# How does a minibinder respond to swaps along its interface with a Methanobacterium protein?

The binder covers a surface of helices, strands and loops on the SMODS-associated and fused to various effectors domain-containing protein from Methanobacterium. Hydrophobic side chains lie there among charged ones and exposed backbone.

The target, possibly one domain of the protein: MITLVTNIENSHFEEALTKTKAQKVVFVYEYLDDKDKFKTLFSDLDLPGDHELEYHHQSPDDLKIASEQLKKILSITFNESSDIYFALKPGALGLHILEAAKEFDIKSIKRIYVIQGDKLDDFKACVW

The starting binder, 67 residues long: RVEEQYEAFMASGLATPDTARRARRVYEDWRRRRAERGGENEADDQAAMTRLLPLGIEALQEIARRQ

This is the structural model for those sequences.
Amino acid sequence: MITLVTNIENSHFEEALTKTKAQKVVFVYEYLDDKDKFKTLFSDLDLPGDHELEYHHQSPDDLKIASEQLKKILSITFNESSDIYFALKPGALGLHILEAAKEFDIKSIKRIYVIQGDKLDDFKACVW
Amino acid sequence: RVEEQYEAFMASGLATPDTARRARRVYEDWRRRRAERGGENEADDQAAMTRLLPLGIEALQEIARRQ
């Protein structure tokens, strides 16, 4: 199963989903507005086929609790997925996601995409 | 925002000797520009935050090579 882990709630998400062909999306967010924006965005895409969606709130006020929650989320993701992709926007949450990922089989991460300026840049993880 | 991301980076396991040095340089450059401008500048903030996330990816790549 191909899983995309992301905190992107804008049009760059569509690009990431298209490039990865992920069947499952794990969306991590700090604010309810970001979750609402993502739900609207995903609904508007009207994609063919079934996608499994997970939503995980990570409070910006308690980084220690957020770190343990992220490790639990990623433990499931790494255990169930054959291919893992990350698509991240700049900010502390993206760093916390990467920091949590270091505890697992990092070589399972095929690519990491990052918003840089107005582009979604590809950082190839397969050179591990 | 930049300060928060920098502090998160430096407190994390992503701060290897190399990536910590490079993150500090990004932070110091950002602070110098902010001082020169006399305040916040969104473009400078965006540039600094954009530079910090790839350093986290490089740290993860280094950790993967050691596994």

Every structure and outcome here is computed, so effects on binding are plausible estimates and not measurements. Each round makes swaps in the current lead, the best binder so far, and is compared with it. Residues are the binder's unless marked as the target's.

## 1. What comes of glutamine 5 to leucine, serine 12 to asparagine and leucine 14 to serine?

Computed binding goes down. In the starting design, first-helix Gln5 rests on target Gly91 and Leu95, Ser12 on target Glu99, and loop residue Leu14 on target Leu98 and Glu99. The variant cannot be placed reliably, so the cause is unclear.

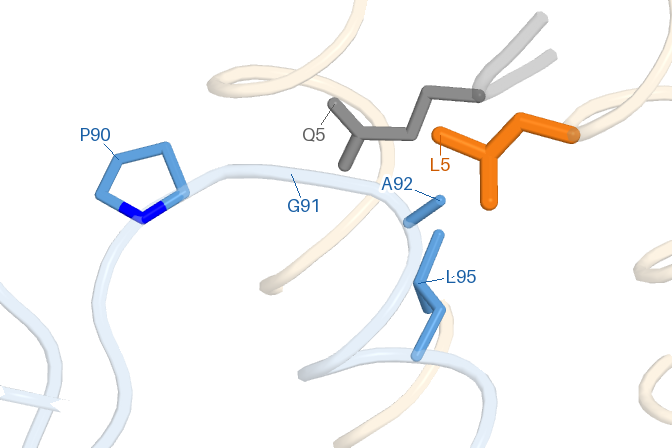
Glutamine 5 to leucine near target Gly91 and Leu95, with the old side chain gray, the new one orange and target residues blue. Here and below, any dashes link polar atoms that lie close in one sampled model; the text goes by what most predictions agree on, which may be fewer bonds.

## 2. How do methionine 49 to glutamate and arginine 65 to glutamate fare?

Predicted affinity is higher, and this becomes the current lead. In the third helix, Met49 grazes target Pro90, as Glu49 does along with target Gly91. Glu65 loses arginine's faint touch on target Trp128. Elsewhere, Gly13 gains a backbone hydrogen bond to target Glu99. The swapped residues' own contacts hardly explain the gain.

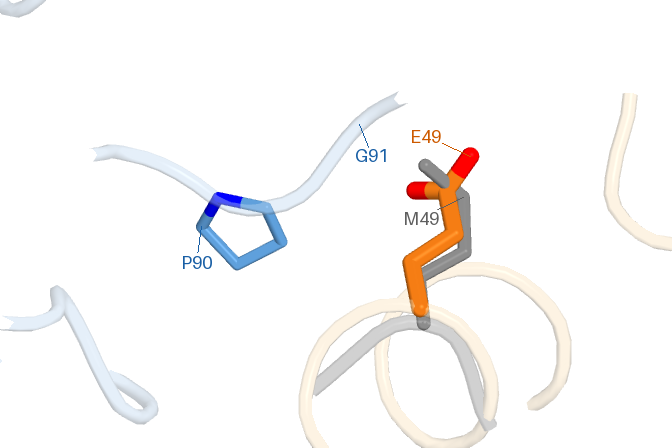
Methionine 49 to glutamate beside target Pro90 and Gly91.

## 3. What about isoleucine 57 to alanine, glutamate 58 to asparagine and isoleucine 63 to aspartate?

The modelled interface deteriorates sharply, leaving no dependable pose. In the lead's third helix, Ile57 packs against target Leu98, Ile112 and Phe123, and Ile63 against target Lys102 and Ile106, while Glu58 has no steady partner. Removing two hydrophobic side chains is a likely cause.

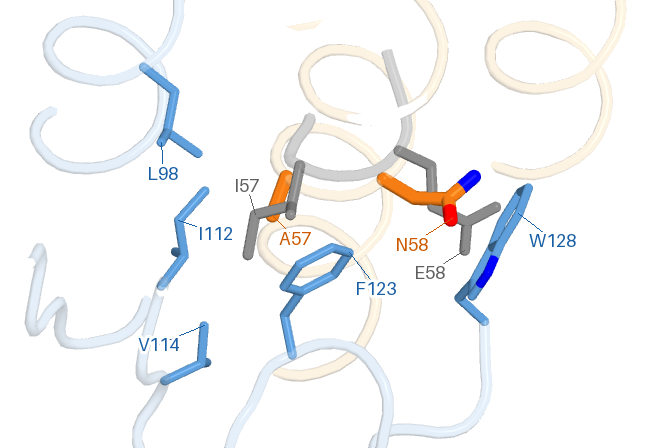
Isoleucine 57 to alanine and glutamate 58 to asparagine near target Leu98, Ile112 and Phe123.

## 4. What follows from glutamate 4 to arginine, glutamate 49 to methionine and glutamate 65 to arginine?

These swaps are expected to reduce affinity. Unlike Glu4, Arg4 engages the target, with a salt bridge to its Glu30, a hydrogen bond to its Pro60 backbone and packing on its Ala92. The other swaps undo round 2 with little change in contact. That reversal, or the added positive charge, may outweigh the new bonds.

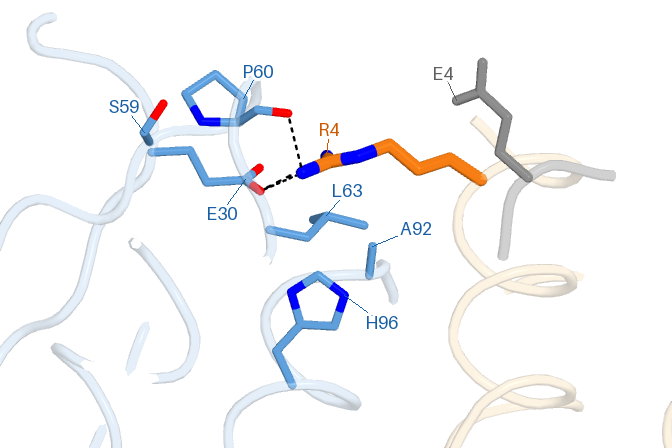
Glutamate 4 to arginine with target Glu30, Pro60 and Ala92.

## 5. How does the binder take leucine 14 to asparagine and glutamate 49 to lysine?

Predicted affinity is far lower, and no trustworthy pose emerges. Leu14 covers target Leu95, Leu98 and Glu99 in the lead, whereas Glu49 only skims the surface. As in round 1, a polar residue at 14 may give up useful hydrophobic packing, though the charge reversal could also matter.

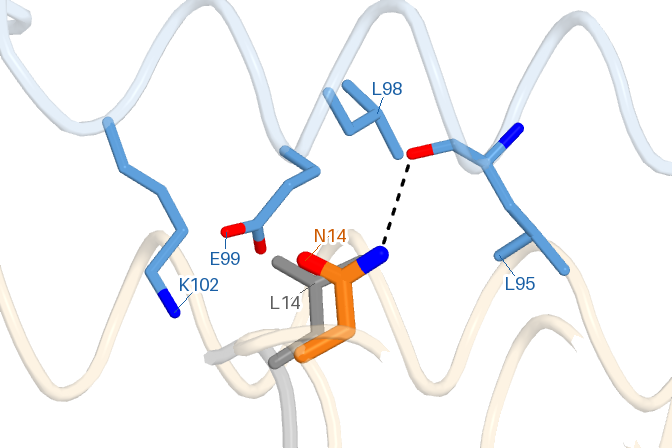
Leucine 14 to asparagine near target Leu95, Leu98 and Glu99.

## 6. What do glutamate 65 to aspartate and glutamine 67 to glutamate do?

Computed binding goes down. Neither residue at 65 holds the target, but terminal Gln67 hydrogen-bonds to the backbone of target Phe104 and Ile106. Glu67 merely brushes target Lys107, perhaps because a carboxylate cannot donate hydrogen bonds to backbone carbonyls.

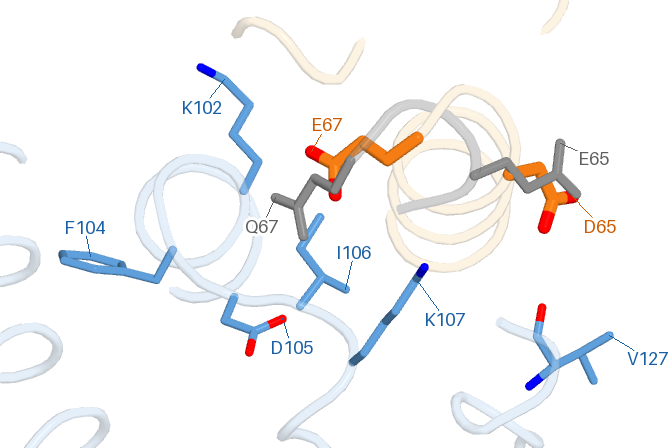
Glutamine 67 to glutamate and glutamate 65 to aspartate near target Phe104, Ile106 and Lys107.

## 7. What happens with leucine 53 to valine and isoleucine 57 to valine?

The modelled interface deteriorates. Val53 keeps target Leu88, Leu95 and Val114 but trades target Gly94 for Pro90, and Val57 keeps all of isoleucine's partners. The shorter side chains may fill this hydrophobic patch less snugly.

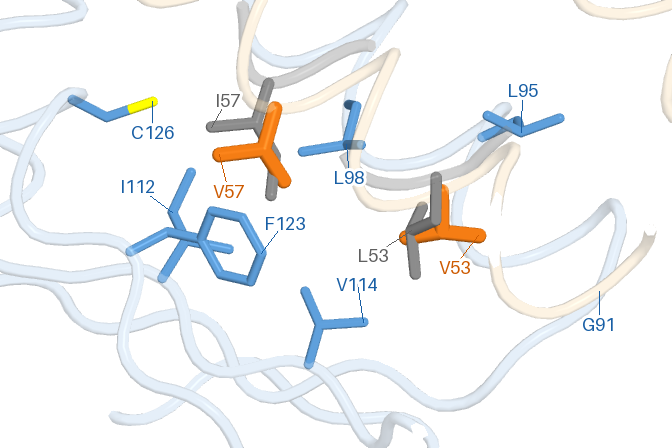
Leucine 53 to valine and isoleucine 57 to valine near target Leu95, Leu98, Val114 and Phe123.

## 8. Where do serine 12 to asparagine, proline 54 to glutamate and glutamine 67 to arginine take the design?

Computed binding goes up, and all three are carried forward. Ser12 only grazes target Glu99, but Asn12 packs against it and hydrogen-bonds to target His96 and the Leu95 backbone. Glu54 rests on target Phe123, as proline does. Arg67 bonds to the backbone of target Lys102 and Phe104, in place of Phe104 and Ile106. Gln5 also gains a bond to the target's Gly91 backbone. The added polar contacts may help, but no swap can claim the credit alone.

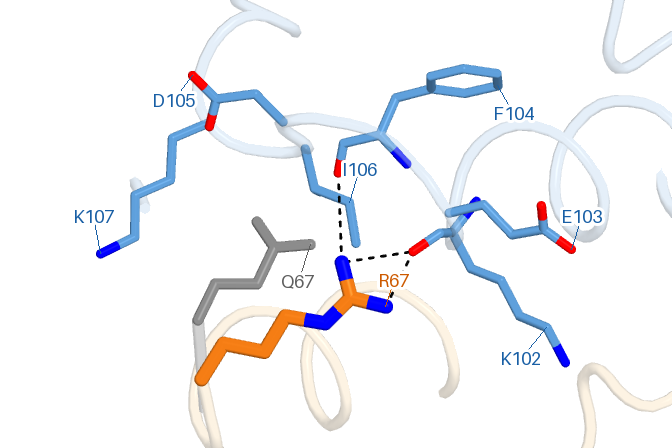
Glutamine 67 to arginine beside target Lys102, Phe104 and Ile106.

## 9. What is the effect of glutamate 4 to isoleucine and leucine 60 to glutamate?

They are expected to reduce affinity greatly, and the binder's placement becomes uncertain. Glu4 scarcely meets target Ala92 in the lead, while Leu60 lies against target Lys102 and Ile106. Putting a charge into that packed site is the likelier problem.

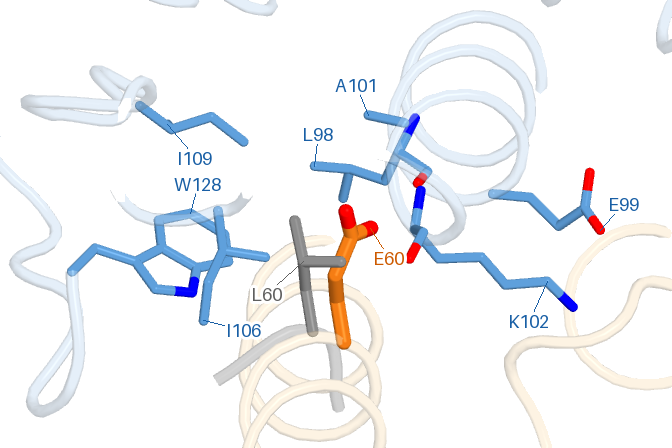
Leucine 60 to glutamate near target Ala101, Lys102 and Ile106.

## 10. How about alanine 8 to asparagine, glycine 13 to tyrosine and threonine 50 to lysine?

Predicted affinity is lower. Ala8 packs against target Ala92 and His96, but Asn8 only skims target Leu63 and His96. Tyr13 keeps glycine's backbone bond to target Lys102 and adds packing there, and Lys50 sits more firmly than threonine on target Pro90 and Gln116. However, Gln5 and Asn12 lose their bonds to the target backbone, suggesting a less well seated first helix.

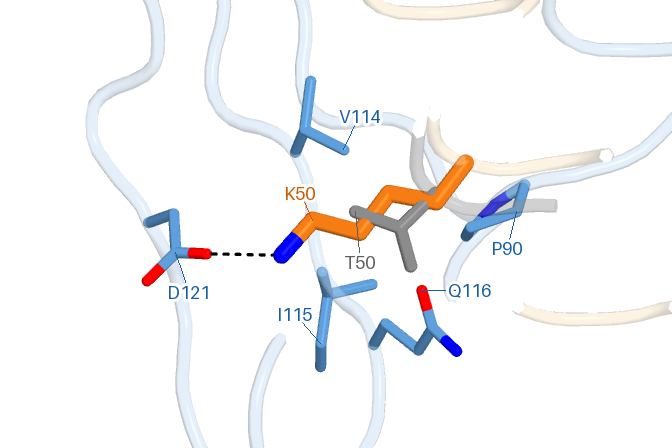
Threonine 50 to lysine beside target Pro90 and Gln116.

## 11. What results from glutamate 54 to serine and glutamate 58 to alanine?

Computed binding stays about level, and the current lead is kept. Both glutamates lean on target Phe123. Ser54 still does, while Ala58 loses touch, so neither acidic side chain seems essential.

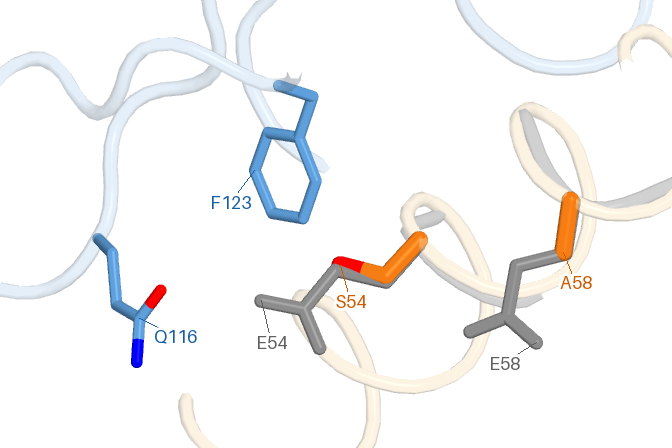
Glutamate 54 to serine and glutamate 58 to alanine near target Gln116 and Phe123.

## 12. What do leucine 53 to glutamate and glutamine 61 to tyrosine bring?

Computed binding goes down steeply, with no convincing pose. In the lead, Leu53 nestles among target Leu88, Pro90, Gly94 and Val114, and Gln61 rests on target Trp128. Burying a carboxylate in those nonpolar surroundings is probably costly, though tyrosine's bulk may contribute.

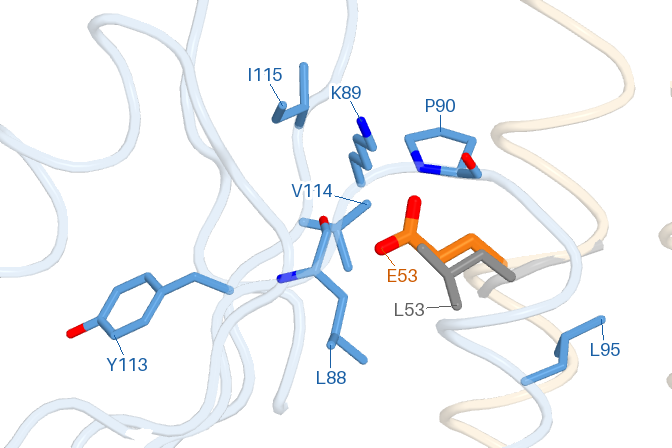
Leucine 53 to glutamate near target Leu88, Pro90 and Val114, with the variant laid onto the earlier design's pose.

## 13. What if the swaps are glutamine 5 to leucine and leucine 53 to valine?

Predicted affinity is much lower. Leu5 packs against target Gly91, Ala92 and Leu95 but cannot make glutamine's hydrogen bond to the Gly91 backbone. Val53 retains only target Val114, and Asn12 loses its backbone bond. Both helices appear to loosen their hold.

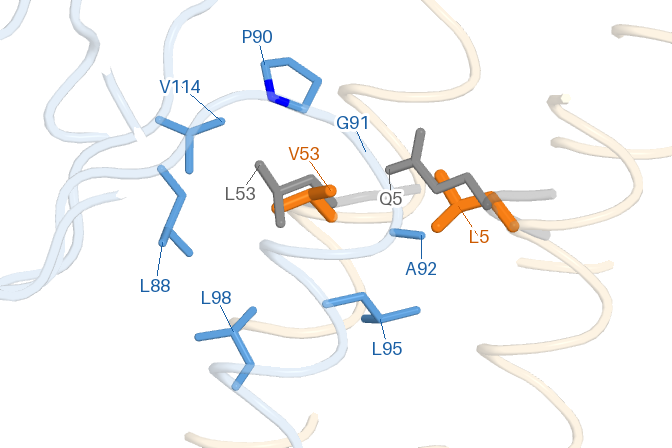
Leucine 53 to valine and glutamine 5 to leucine near target Gly91, Leu95 and Val114.

## 14. How do glutamine 5 to leucine and isoleucine 57 to leucine play out?

The modelled interface deteriorates severely, and no pose is reliable. Leu5 again removes the side chain that bonds to target Gly91. Leucine matches Ile57 in size but branches differently, which might fit poorly among target Leu98, Ile112 and Phe123. The two effects cannot be separated.

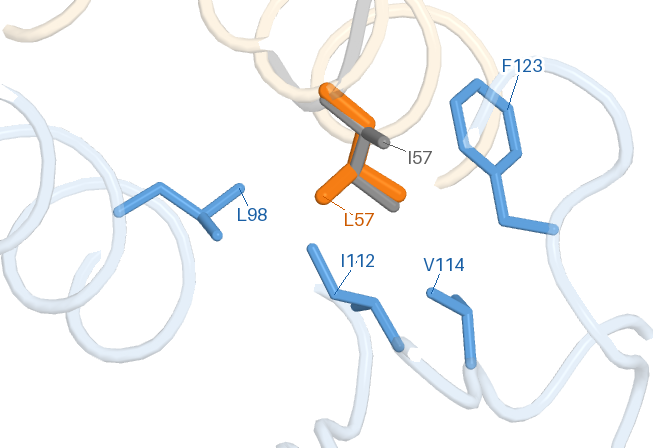
Isoleucine 57 to leucine among target Leu98, Ile112 and Phe123.

## 15. What happens after alanine 8 to valine and glutamate 54 to asparagine?

The modelled interface improves, making this the current lead. Where Ala8 meets target Ala92 and His96, Val8 reaches target Leu63, Leu95 and His96. Asn54 exchanges packing on target Phe123 for light touches on it and on target Val114 and Gln116. Valine's extra hydrophobic bulk is a plausible reason, though it is not tested alone.

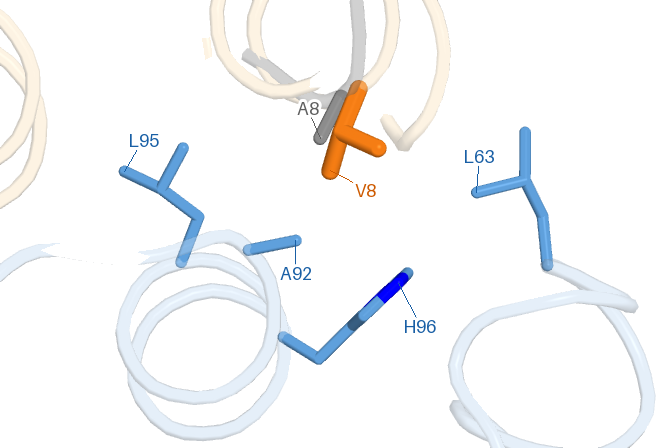
Alanine 8 to valine beside target Leu63, Leu95 and His96.

## 16. What becomes of the design with glutamate 4 to glycine and arginine 67 to phenylalanine?

This pair is expected to reduce affinity. Gly4 gives up only faint contact with target Pro60 and Ala92, although glycine may also destabilize the helix. Phe67 loses arginine's bonds to the backbone of target Lys102 and Phe104 and finds no steady partner. As in round 6, a hydrogen-bond donor seems useful here.

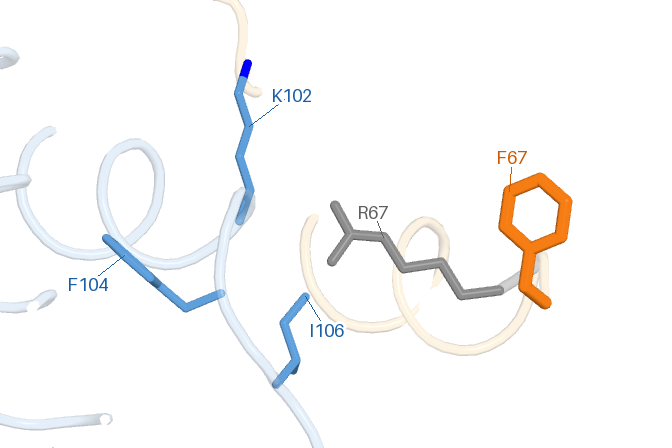
Arginine 67 to phenylalanine near target Lys102, Phe104 and Ile106.

## 17. How do isoleucine 57 to phenylalanine and glutamate 58 to asparagine turn out?

Computed binding goes down a long way. Phe57 keeps target Ile112 and reaches target Cys126, but leaves target Leu98 and Phe123. Asn58 also lets go of that Phe123. Since round 11 tolerates losing the contact at 58, a poorly fitting ring at 57 is the stronger suspect.

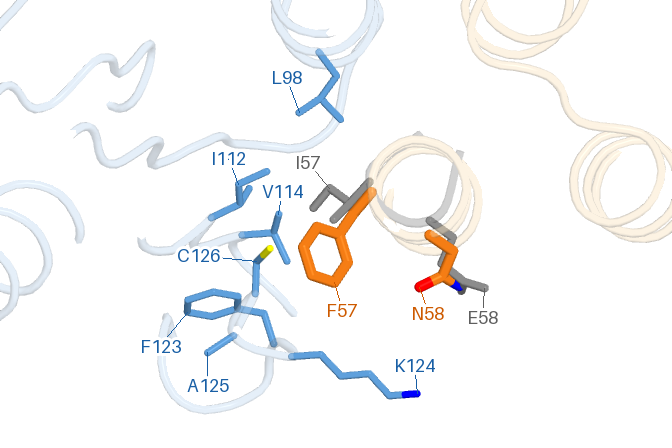
Isoleucine 57 to phenylalanine and glutamate 58 to asparagine near target Ile112, Phe123 and Cys126.

## 18. What is the result of glutamine 5 to asparagine and phenylalanine 9 to leucine?

Predicted affinity is lower. The shorter Asn5 bonds to the backbone of target Ala92 instead of Gly91, and Leu9 loses phenylalanine's packing on target Leu95. Asn12's bond to that residue's backbone also disappears. The smaller side chains may seat the first helix less well.

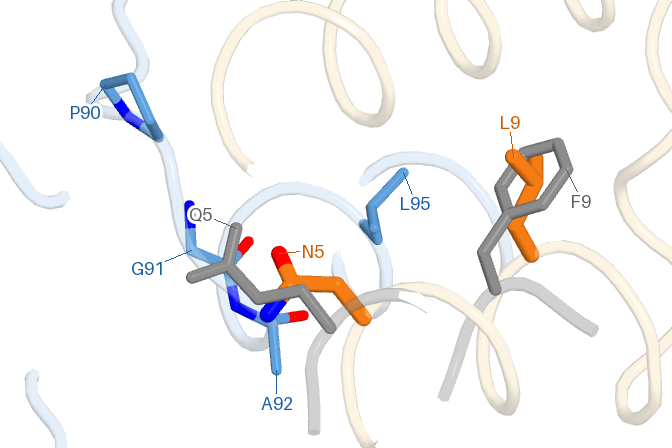
Glutamine 5 to asparagine and phenylalanine 9 to leucine near target Gly91, Ala92 and Leu95.

## Which design comes out best?

The round 15 design does, with a confidently modelled interface and far higher predicted affinity than the start. It carries Val8, Asn12, Glu49, Asn54, Glu65 and Arg67.

Its sequence: RVEEQYEVFMANGLATPDTARRARRVYEDWRRRRAERGGENEADDQAAETRLLNLGIEALQEIAERR

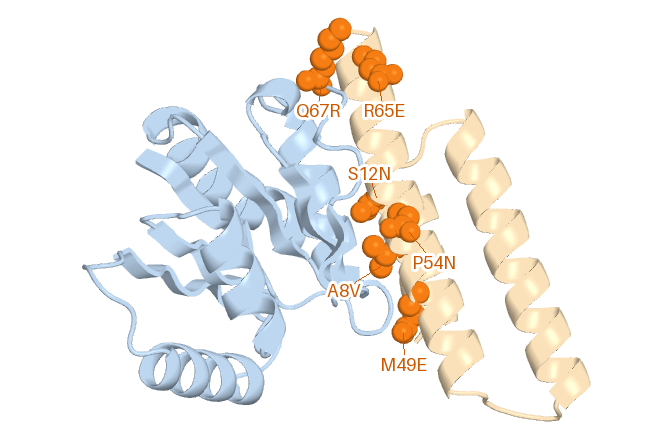
The final complex, with the target pale blue, the binder pale orange and side chains that differ from the start as orange spheres.

## What does this target want from a binder?

The predictions favor closely fitted hydrophobic side chains on the third helix: Leu53 against target Leu88 and Val114, Ile57 against target Leu98, Ile112 and Phe123, and Leu60 and Ile63 against target Lys102 and Ile106. They also favor nonpolar Val8, Phe9 and Leu14 around target Leu95 and Leu98.

Around this packing, they favor side chains that donate hydrogen bonds to the target backbone: Gln5 to its Gly91, Asn12 to its Leu95, and Arg67 to its Lys102 and Phe104. Glutamates at 49 and 65 are preferred as a pair for unclear reasons, while position 54 accepts several polar residues.

Because swaps come in groups, each preference is an inference. The predictions argue against charge at 53, 60 or 63, shortening Leu53, reshaping Ile57, polar residues at 8 or 14, and side chains at 5 or 67 that cannot donate a hydrogen bond.